Engineer: The target is a ribosome hibernation-promoting factor of the HPF/YfiA family, from Phenylobacterium.

Target sequence: MQVRVTGKQVDVGAAFRERAADELSACVGKHFERGGRADVVLGREGHAFKVDCEVTLTSGQQLTSHGTGEDAHQALDAAVTRMEQQVRRLTERLKDHHPQALAKQREHAARFVAQPTD

Starting minibinder sequence: SEEERDIYFYALGLTLKELYDAGNDKLFYRTVRKIGNDPSLKKNMLTIAELMRLKAKKEGEKSLEEFLTSFLENFDELVKANQ

Co-folded model of the target and the binder:
């Protein structure tokens, strides 16, 4: 997975870049084998560090997370933890549906399929 | 509602699988083109198809998993297919 790391008025060290790439790739790749891309922004919020993550899956679905900490790695830990939660919520979005609800939408899908192209 | 929309695209994915299995290439490719030419439909269909693939893998639905893997991997080329 391609991970772009940017510093907002903060130097981004090689260790931080490598951790961000590795952890976000693992987080997303655990569930989405096709992956995506990520943009990570390291900055400051007051005297604390802030990490903002945006993951765009190959489907176009976007997931975002934010984290803060006393140092850059703590802020990254918080942002990755929240990203893991977002990924998990996405994977749980399909749940068992009542047969009537599915049957109704199967009729709508059949109508869509039957419609000619404009 | 978001739940009804998710169920709709789940149903549409199952319908596409059925068209594929039946060899109904005319309706299959026409439907794929309609989805691919609408950014909102494309985003929703591919999002739900990816989730359907995960679910099919977890439940051992091999045929559905294989179809969705190929569908997701080749979607843009399927949209461009000439028929």
């Amino acid at each position: 997975m391609q991970v772009r790391v940017t510093g907002k008025q903060v130097d981004v060290g090689a260790a931080f870049r490598e951790r961000a790439a590795d952890e976000l790739s693992a987080c997303v790749g655990k569930h989405f084998e096709r992956g995506g891309r990520a943009d990570v922004v390291l900055g400051r919020e007051g005297h604390a560090f802030k990490v903002d993550c945006e993951v765009t899956l190959t489907s176009g679905q976007q997931l975002t997370s934010h984290g803060t900490g006393e140092d850059a790695h703590q802020a990254l830990d918080a942002a990755v933890t929240r990203m893991e939660q977002q990924v998990r919520r996405l994977t749980e979005r399909l749940k068992d549906h009542h047969p009537q609800a599915l049957a109704k939408q199967r009729e709508h899908a059949a109508r869509f399929v039957a419609q000619p192209t404009d | 509602s978001e739940e009804e929309r998710d169920i709709y695209f789940y149903a549409l994915g199952l319908t596409l699988k059925e068209l594929y299995d039946a060899g109904n290439d005319k309706l299959f490719y026409r439907t794929v083109r309609k989805i691919g030419n609408d950014p909102s439909l494309k985003k929703n269909m591919l999002t739900i198809a990816e989730l359907m693939r995960l679910k099919a893998k977890k439940e051992g639905e091999k045929s559905l998993e294989e179809f969705l893997t190929s569908f997701l991997e080749n979607f843009d080329e399927l949209v461009k297919a000439n028929q």

Analyst: All structures and outcomes here come from computation, and none is an experimental measurement.

Engineer: What does L54I do, in the binder's third helix?

Analyst: It outperforms the starting design in silico and becomes the reference, the design that later edits build on and are compared with. Leu54 lies against the target's His31 and Phe32, while Ile54 in this model touches only Phe32. The contacts don't explain the gain, though isoleucine may be a better shape for the space.

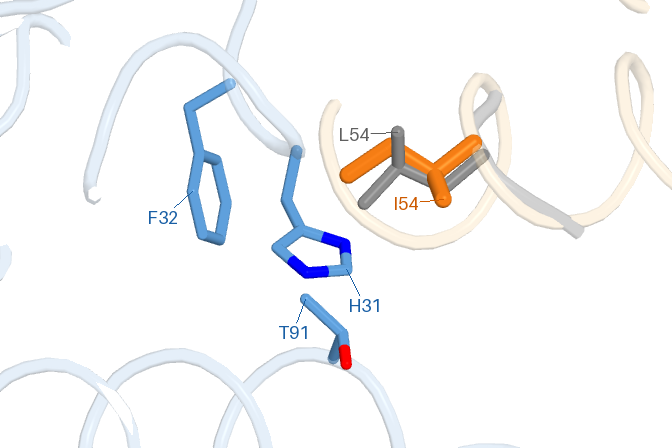
L54I beside the target's His31, Phe32 and Thr91, with the old side chain gray, the new one orange and target residues blue. In every panel, a dashed line is a polar contact in that particular model; the discussion ignores those that don't recur across predictions.

Engineer: How does Y8F/E18D/L51Q compare?

Analyst: It underperforms by a large margin in silico. In the first helix, Phe8 trades the target's Gln105 for Phe112, and Asp18 keeps the salt bridge to target Arg106. In the third, Leu51 sits among the target's Phe32, Leu90 and Leu94; Gln51 leaves Phe32 and hydrogen-bonds to the Leu90 backbone. The binder's Glu50 also loses its salt bridge to target Arg34. A polar amide in that greasy patch is a plausible culprit, but no edit is isolated.

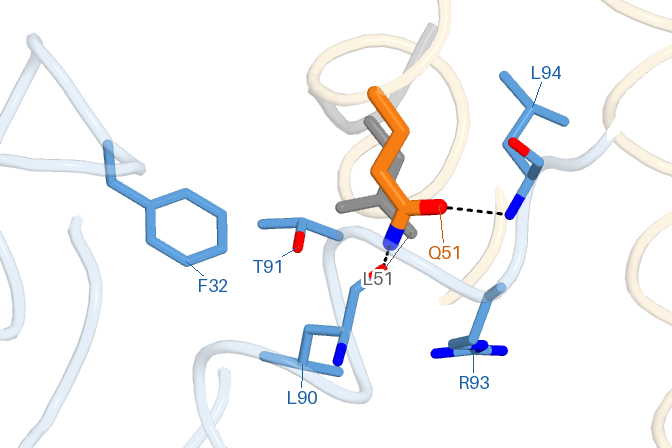
L51Q with the target's Phe32, Leu90, Thr91, Arg93 and Leu94.

Engineer: And D25T, in the second helix?

Analyst: It is computed to be neutral, so the reference keeps Asp25. Neither side chain has a steady contact with the target, which probably explains why removing the charge matters so little.

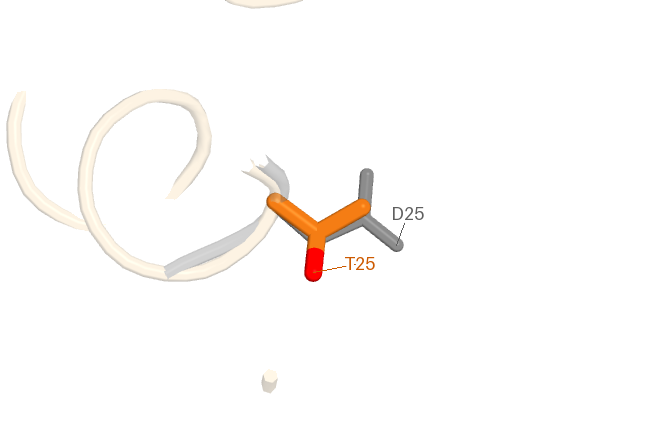
D25T, with no target residue near enough to draw.

Engineer: What happens with A11W, in the first helix?

Analyst: The mutant is level with the reference in silico and is not kept. Trp11 rests on the target's Gln105 and Arg106, as the much smaller alanine does. Elsewhere, binder Glu4 gains a salt bridge to target Lys104, while binder Glu18 loses its bridge to Arg106 and Tyr10 loses some packing. The gains and losses may cancel.

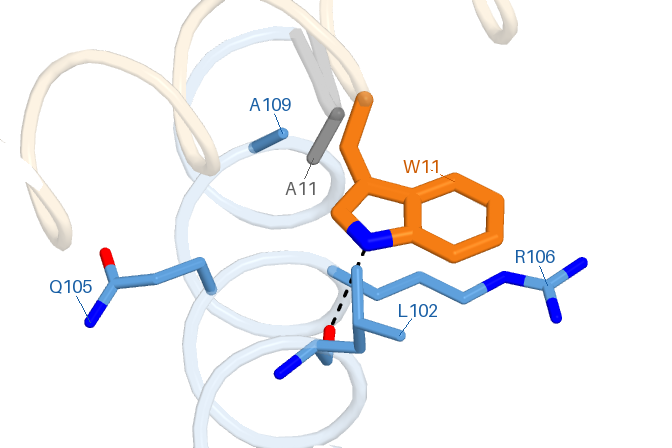
A11W with the target's Leu102, Gln105, Arg106 and Ala109.

Engineer: What about L51F?

Analyst: That edit is computed to be unfavorable. Phe51 retains leucine's contacts with the target's Phe32, Leu90 and Leu94 and also reaches Arg93. However, binder Thr47 comes away from target Gln61, and binder Arg5 ends up near the similarly charged Arg93. The site is hydrophobic, but a rigid ring may be too bulky for it.

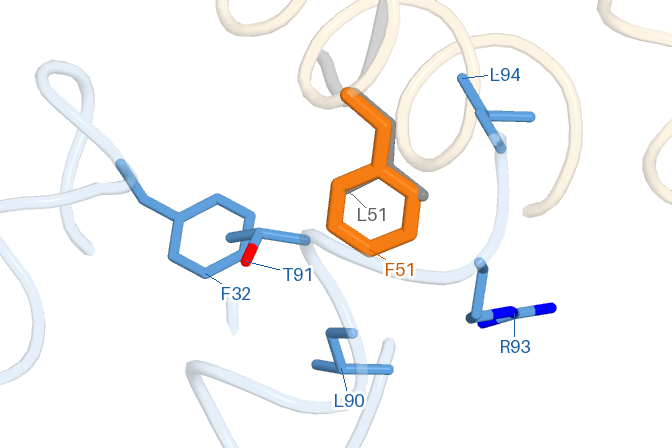
L51F among the target's Phe32, Leu90, Thr91, Arg93 and Leu94.

Engineer: How does K34V fare, in the second helix?

Analyst: It makes no real difference in silico, and Lys34 stays. The lysine leans on the target's Phe112 and hydrogen-bonds to the backbone of Phe112 and Gln115. Valine keeps only the packing, and the binder's Ile35 and Leu41 lose touch with Phe112. Those hydrogen bonds seem dispensable, perhaps because water can satisfy the same backbone groups.

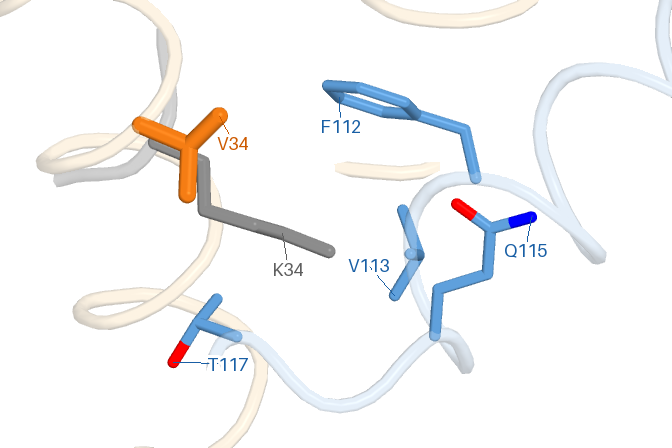
K34V near the target's Phe112, Val113, Gln115 and Thr117.

Engineer: What does T47S do, in the third helix?

Analyst: This edit is computed to be neutral and is not adopted. Thr47 donates or accepts a hydrogen bond at the target's Ser59 and rests against Gln61, whereas serine only grazes them. The binder's Leu51 and Ile54 pick up contacts with target Arg93 and Thr91, respectively, which may compensate.

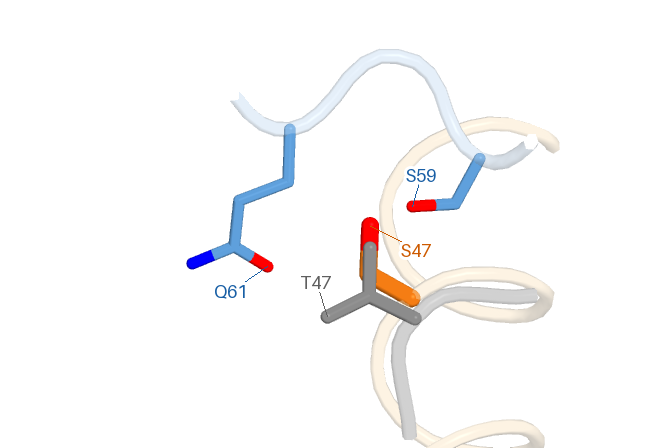
T47S beside the target's Ser59 and Gln61.

Engineer: And E2R/I7L/N44D?

Analyst: The mutant outperforms the reference in silico, and all three edits carry forward. Leu7 covers the same target residues as Ile7: His97, Ala101, Leu102 and Gln105. Position 44 has no steady target contact before or after. Arg2 comes near the target's Arg93, a pairing that would ordinarily repel. The contacts offer no explanation, and this mutant cannot apportion the credit.

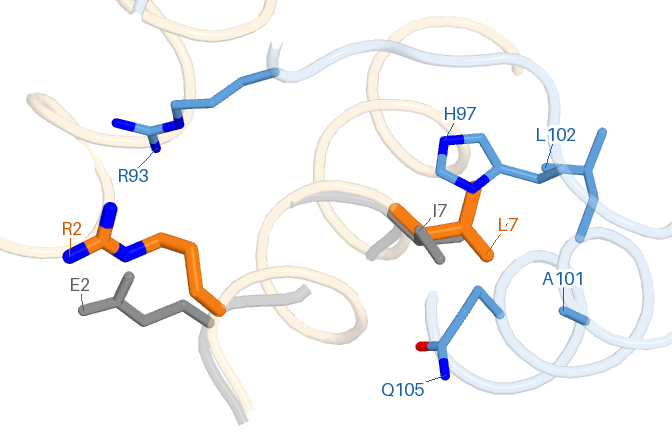
I7L and E2R with the target's Arg93, His97, Ala101, Leu102 and Gln105.

Engineer: What comes of I54H?

Analyst: It underperforms in silico. His54 forms a hydrogen bond with the target's His31 and touches Thr91, but gives up isoleucine's contact with Phe32. Nonpolar cover for that aromatic ring appears to be worth more than the new polar interaction.

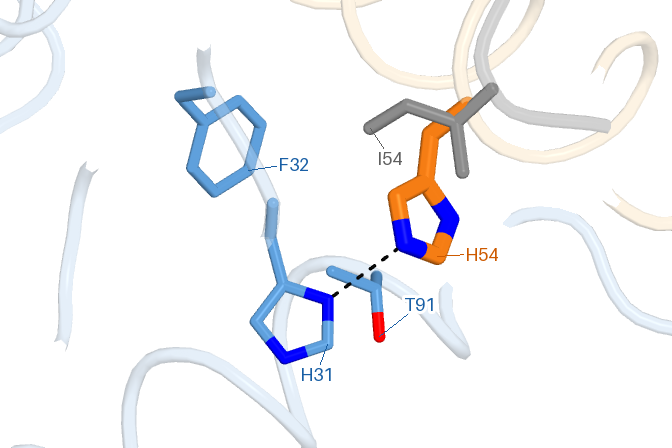
I54H with the target's His31, Phe32 and Thr91.

Engineer: How about K34R?

Analyst: It is computed to be on a par with the reference, which retains lysine. Arg34 still lies on the target's Phe112 and bonds to its backbone, but lacks the bond to Gln115. As with valine, the packing on Phe112 survives and the outcome hardly moves.

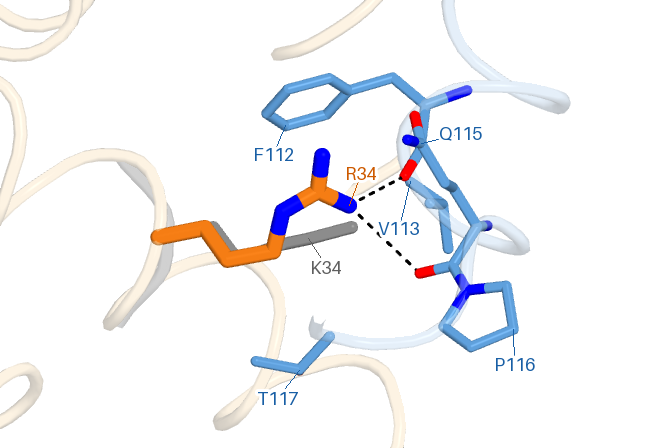
K34R near the target's Phe112, Val113, Gln115, Pro116 and Thr117.

Engineer: What is the outcome for K43Q/T47W/E50H, all in the third helix?

Analyst: The combination is computed to be strongly unfavorable. Gln43 loses lysine's contact with the target's Gly60. Trp47 gives up the hydrogen bond to Ser59 and spreads across Phe32, Leu57, Gln61 and Leu90. His50 cannot replace glutamate's salt bridge to target Arg34, and binder Arg53 loses its own to target Glu33. Crowding and lost charge pairing could both contribute, though the edits can't be separated.

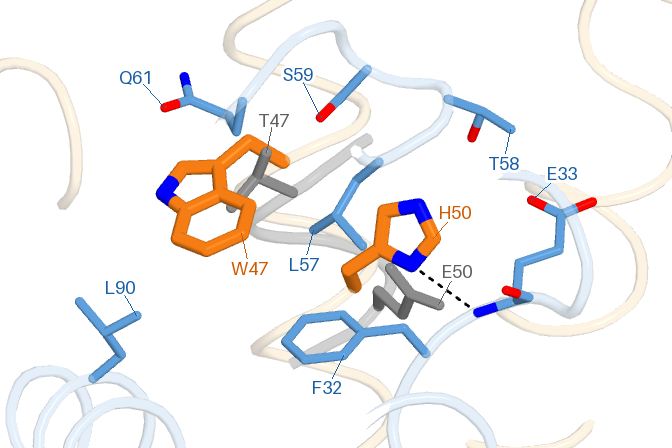
T47W and E50H with the target's Phe32, Glu33, Leu57, Ser59, Gln61 and Leu90.

Engineer: And L7H/K34L/T47V?

Analyst: This mutant underperforms the reference in silico. His7 gains a hydrogen bond to the target's His97 but leaves Ala101. Leu34 touches target Phe112 and Gln115 without lysine's backbone bonds, and Val47 touches target Ser59 with no hydroxyl to offer it. Earlier single edits at 34 and 47 shed those bonds harmlessly, which casts suspicion on the polar ring at 7, but the losses might also add up.

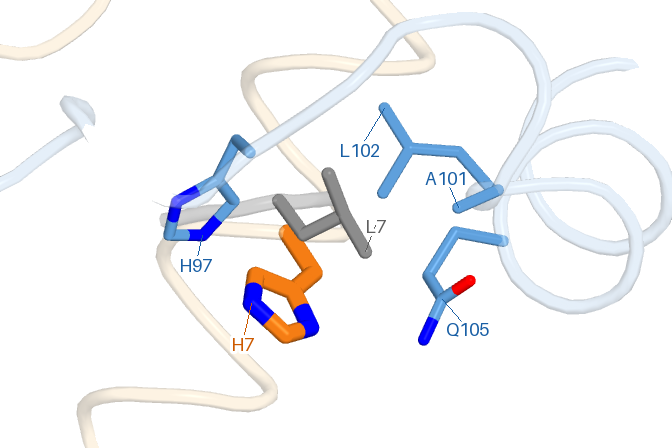
L7H with the target's His97, Ala101, Leu102 and Gln105.

Engineer: What does L72R do, in the fourth helix?

Analyst: It underperforms by a wide margin in silico. Leu72 nestles against the target's Arg34 and accepts a hydrogen bond from it through its backbone. Arg72 loses both interactions and puts a positive charge beside that arginine. Repulsion together with lost packing is the likely cause.

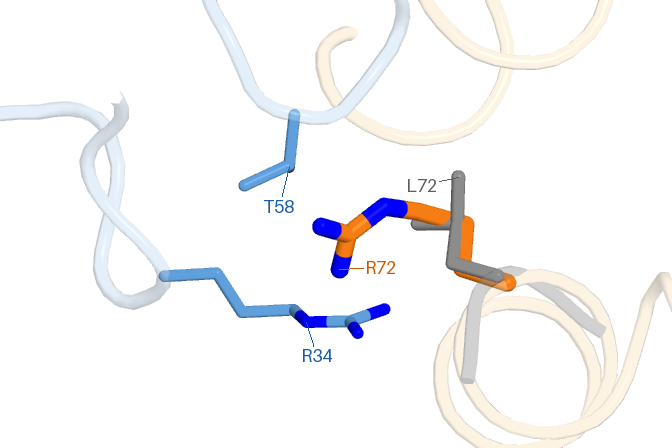
L72R beside the target's Arg34 and Thr58.

Engineer: How does L7I/K34R/L41M come out?

Analyst: It ties with the reference in silico, so none of the edits is kept. Ile7 has the same partners as leucine, and Met41, in the third helix, takes over leucine's contact with the target's Phe112. Binder Arg34 adds a hydrogen bond to target Gln115 and reaches Thr117, while binder Thr15 loses its bond to target Arg106. These conservative swaps appear to preserve the main packing.

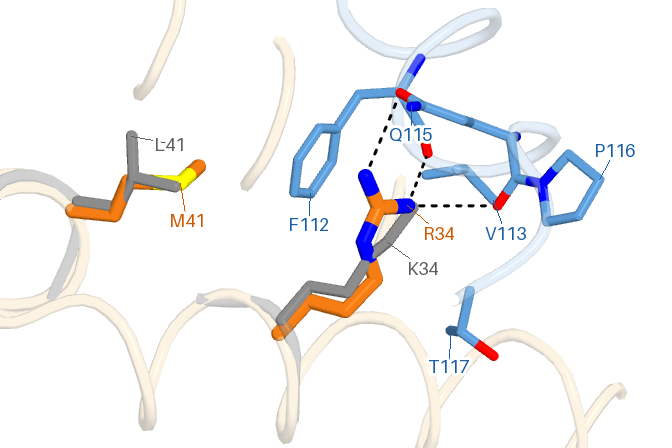
K34R and L41M with the target's Phe112, Val113, Gln115, Pro116 and Thr117.

Engineer: What about L7F?

Analyst: The edit is computed to be neutral, and Leu7 remains. Phe7 stays on the target's His97 and Ala101 but no longer meets Leu102 or Gln105. The position seems to accept nonpolar side chains of quite different shapes.

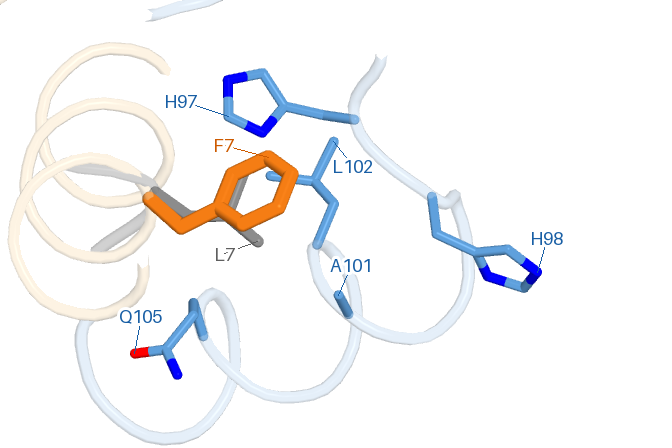
L7F with the target's His97, His98, Ala101, Leu102 and Gln105.

Engineer: And L51V?

Analyst: It is computed to be favorable, and this mutant becomes the reference. Val51 keeps the target's Leu90 and Leu94, lets go of Phe32 and picks up Thr91. Glutamine reaches the same residues in a mutant that does poorly, and phenylalanine is unfavorable, so the site probably prefers a side chain that is both small and nonpolar.

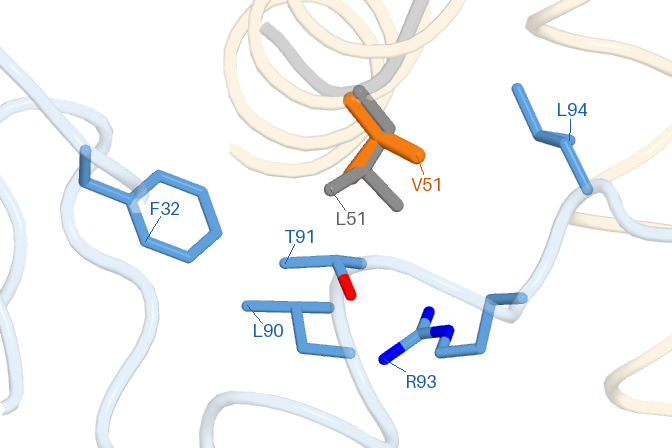
L51V among the target's Phe32, Leu90, Thr91, Arg93 and Leu94.

Engineer: What happens with E50D?

Analyst: It underperforms in silico. Asp50 preserves both the contact with the target's Phe32 and the salt bridge to Arg34. However, binder Leu72 loses its backbone hydrogen bond to that arginine, and binder Tyr10 slips off target His97. The shorter acid may hold Arg34 in a less suitable position, so matching the charge seems insufficient.

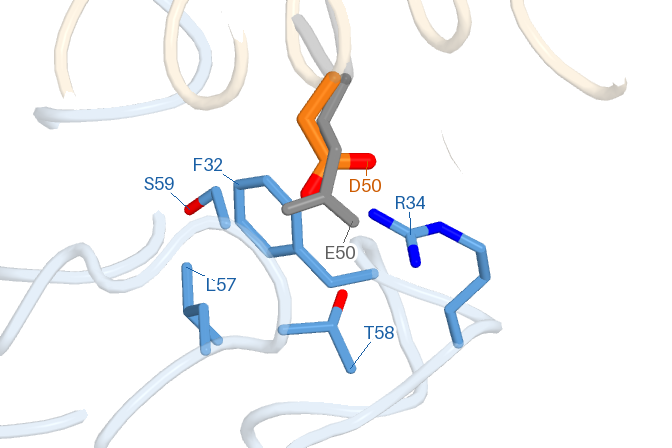
E50D with the target's Phe32, Arg34, Leu57, Thr58 and Ser59.

Engineer: How does L7I fare by itself?

Analyst: It is computed to be neutral, and the reference stands. Either side chain meets the target's His97, Ala101, Leu102 and Gln105, and binder Tyr8 regains contact with Gln105. Since this reverses part of E2R/I7L/N44D at no evident cost, that earlier gain probably owes more to E2R, N44D or both.

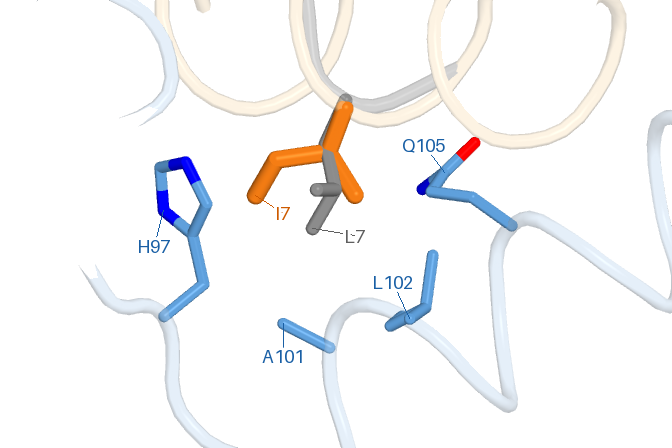
L7I with the target's His97, Ala101, Leu102 and Gln105.

Engineer: Which design is best overall?

Analyst: The one carrying E2R/I7L/N44D/L51V/L54I. It far outperforms the starting design in silico and its interface is predicted with confidence, though whether it really binds is unknown.

Final sequence: SREERDLYFYALGLTLKELYDAGNDKLFYRTVRKIGNDPSLKKDMLTIAEVMRIKAKKEGEKSLEEFLTSFLENFDELVKANQ

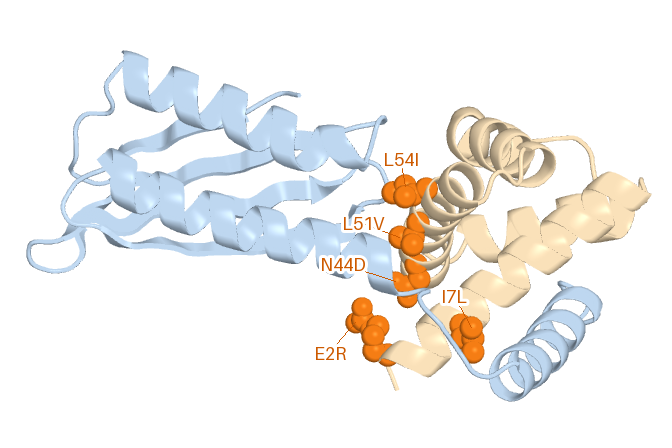
The final complex, with the target pale blue, the binder pale orange and side chains that differ from the start as orange spheres.

Engineer: What does this target want from a binder?

Analyst: The predictions favor compact nonpolar side chains where the third helix meets the target's Phe32, Leu90 and Leu94: valine at binder position 51 and isoleucine at 54. Around the target's Arg34, they favor a full-length glutamate at 50 and leucine at 72.

Along the target's helix that runs through Leu102 to Val113, binder position 7 does equally well with leucine, isoleucine or phenylalanine. The binder's Leu12, Thr31, Ile35 and Leu41 gather around target Phe112, and its Asp6 and Glu18 pair with target Arg93 and Arg106, though none of these is tested alone. Binder positions 11, 25, 34 and 47 tolerate the single edits tried.

The predictions disfavor a large ring at 51, histidine at 54, a shortened acid at 50 and, most sharply, arginine at 72. Glutamine at 51, histidine at 7 or 50 and tryptophan at 47 are suspect, but only from combined edits. Fit and charge matching appear to count for more than extra contacts.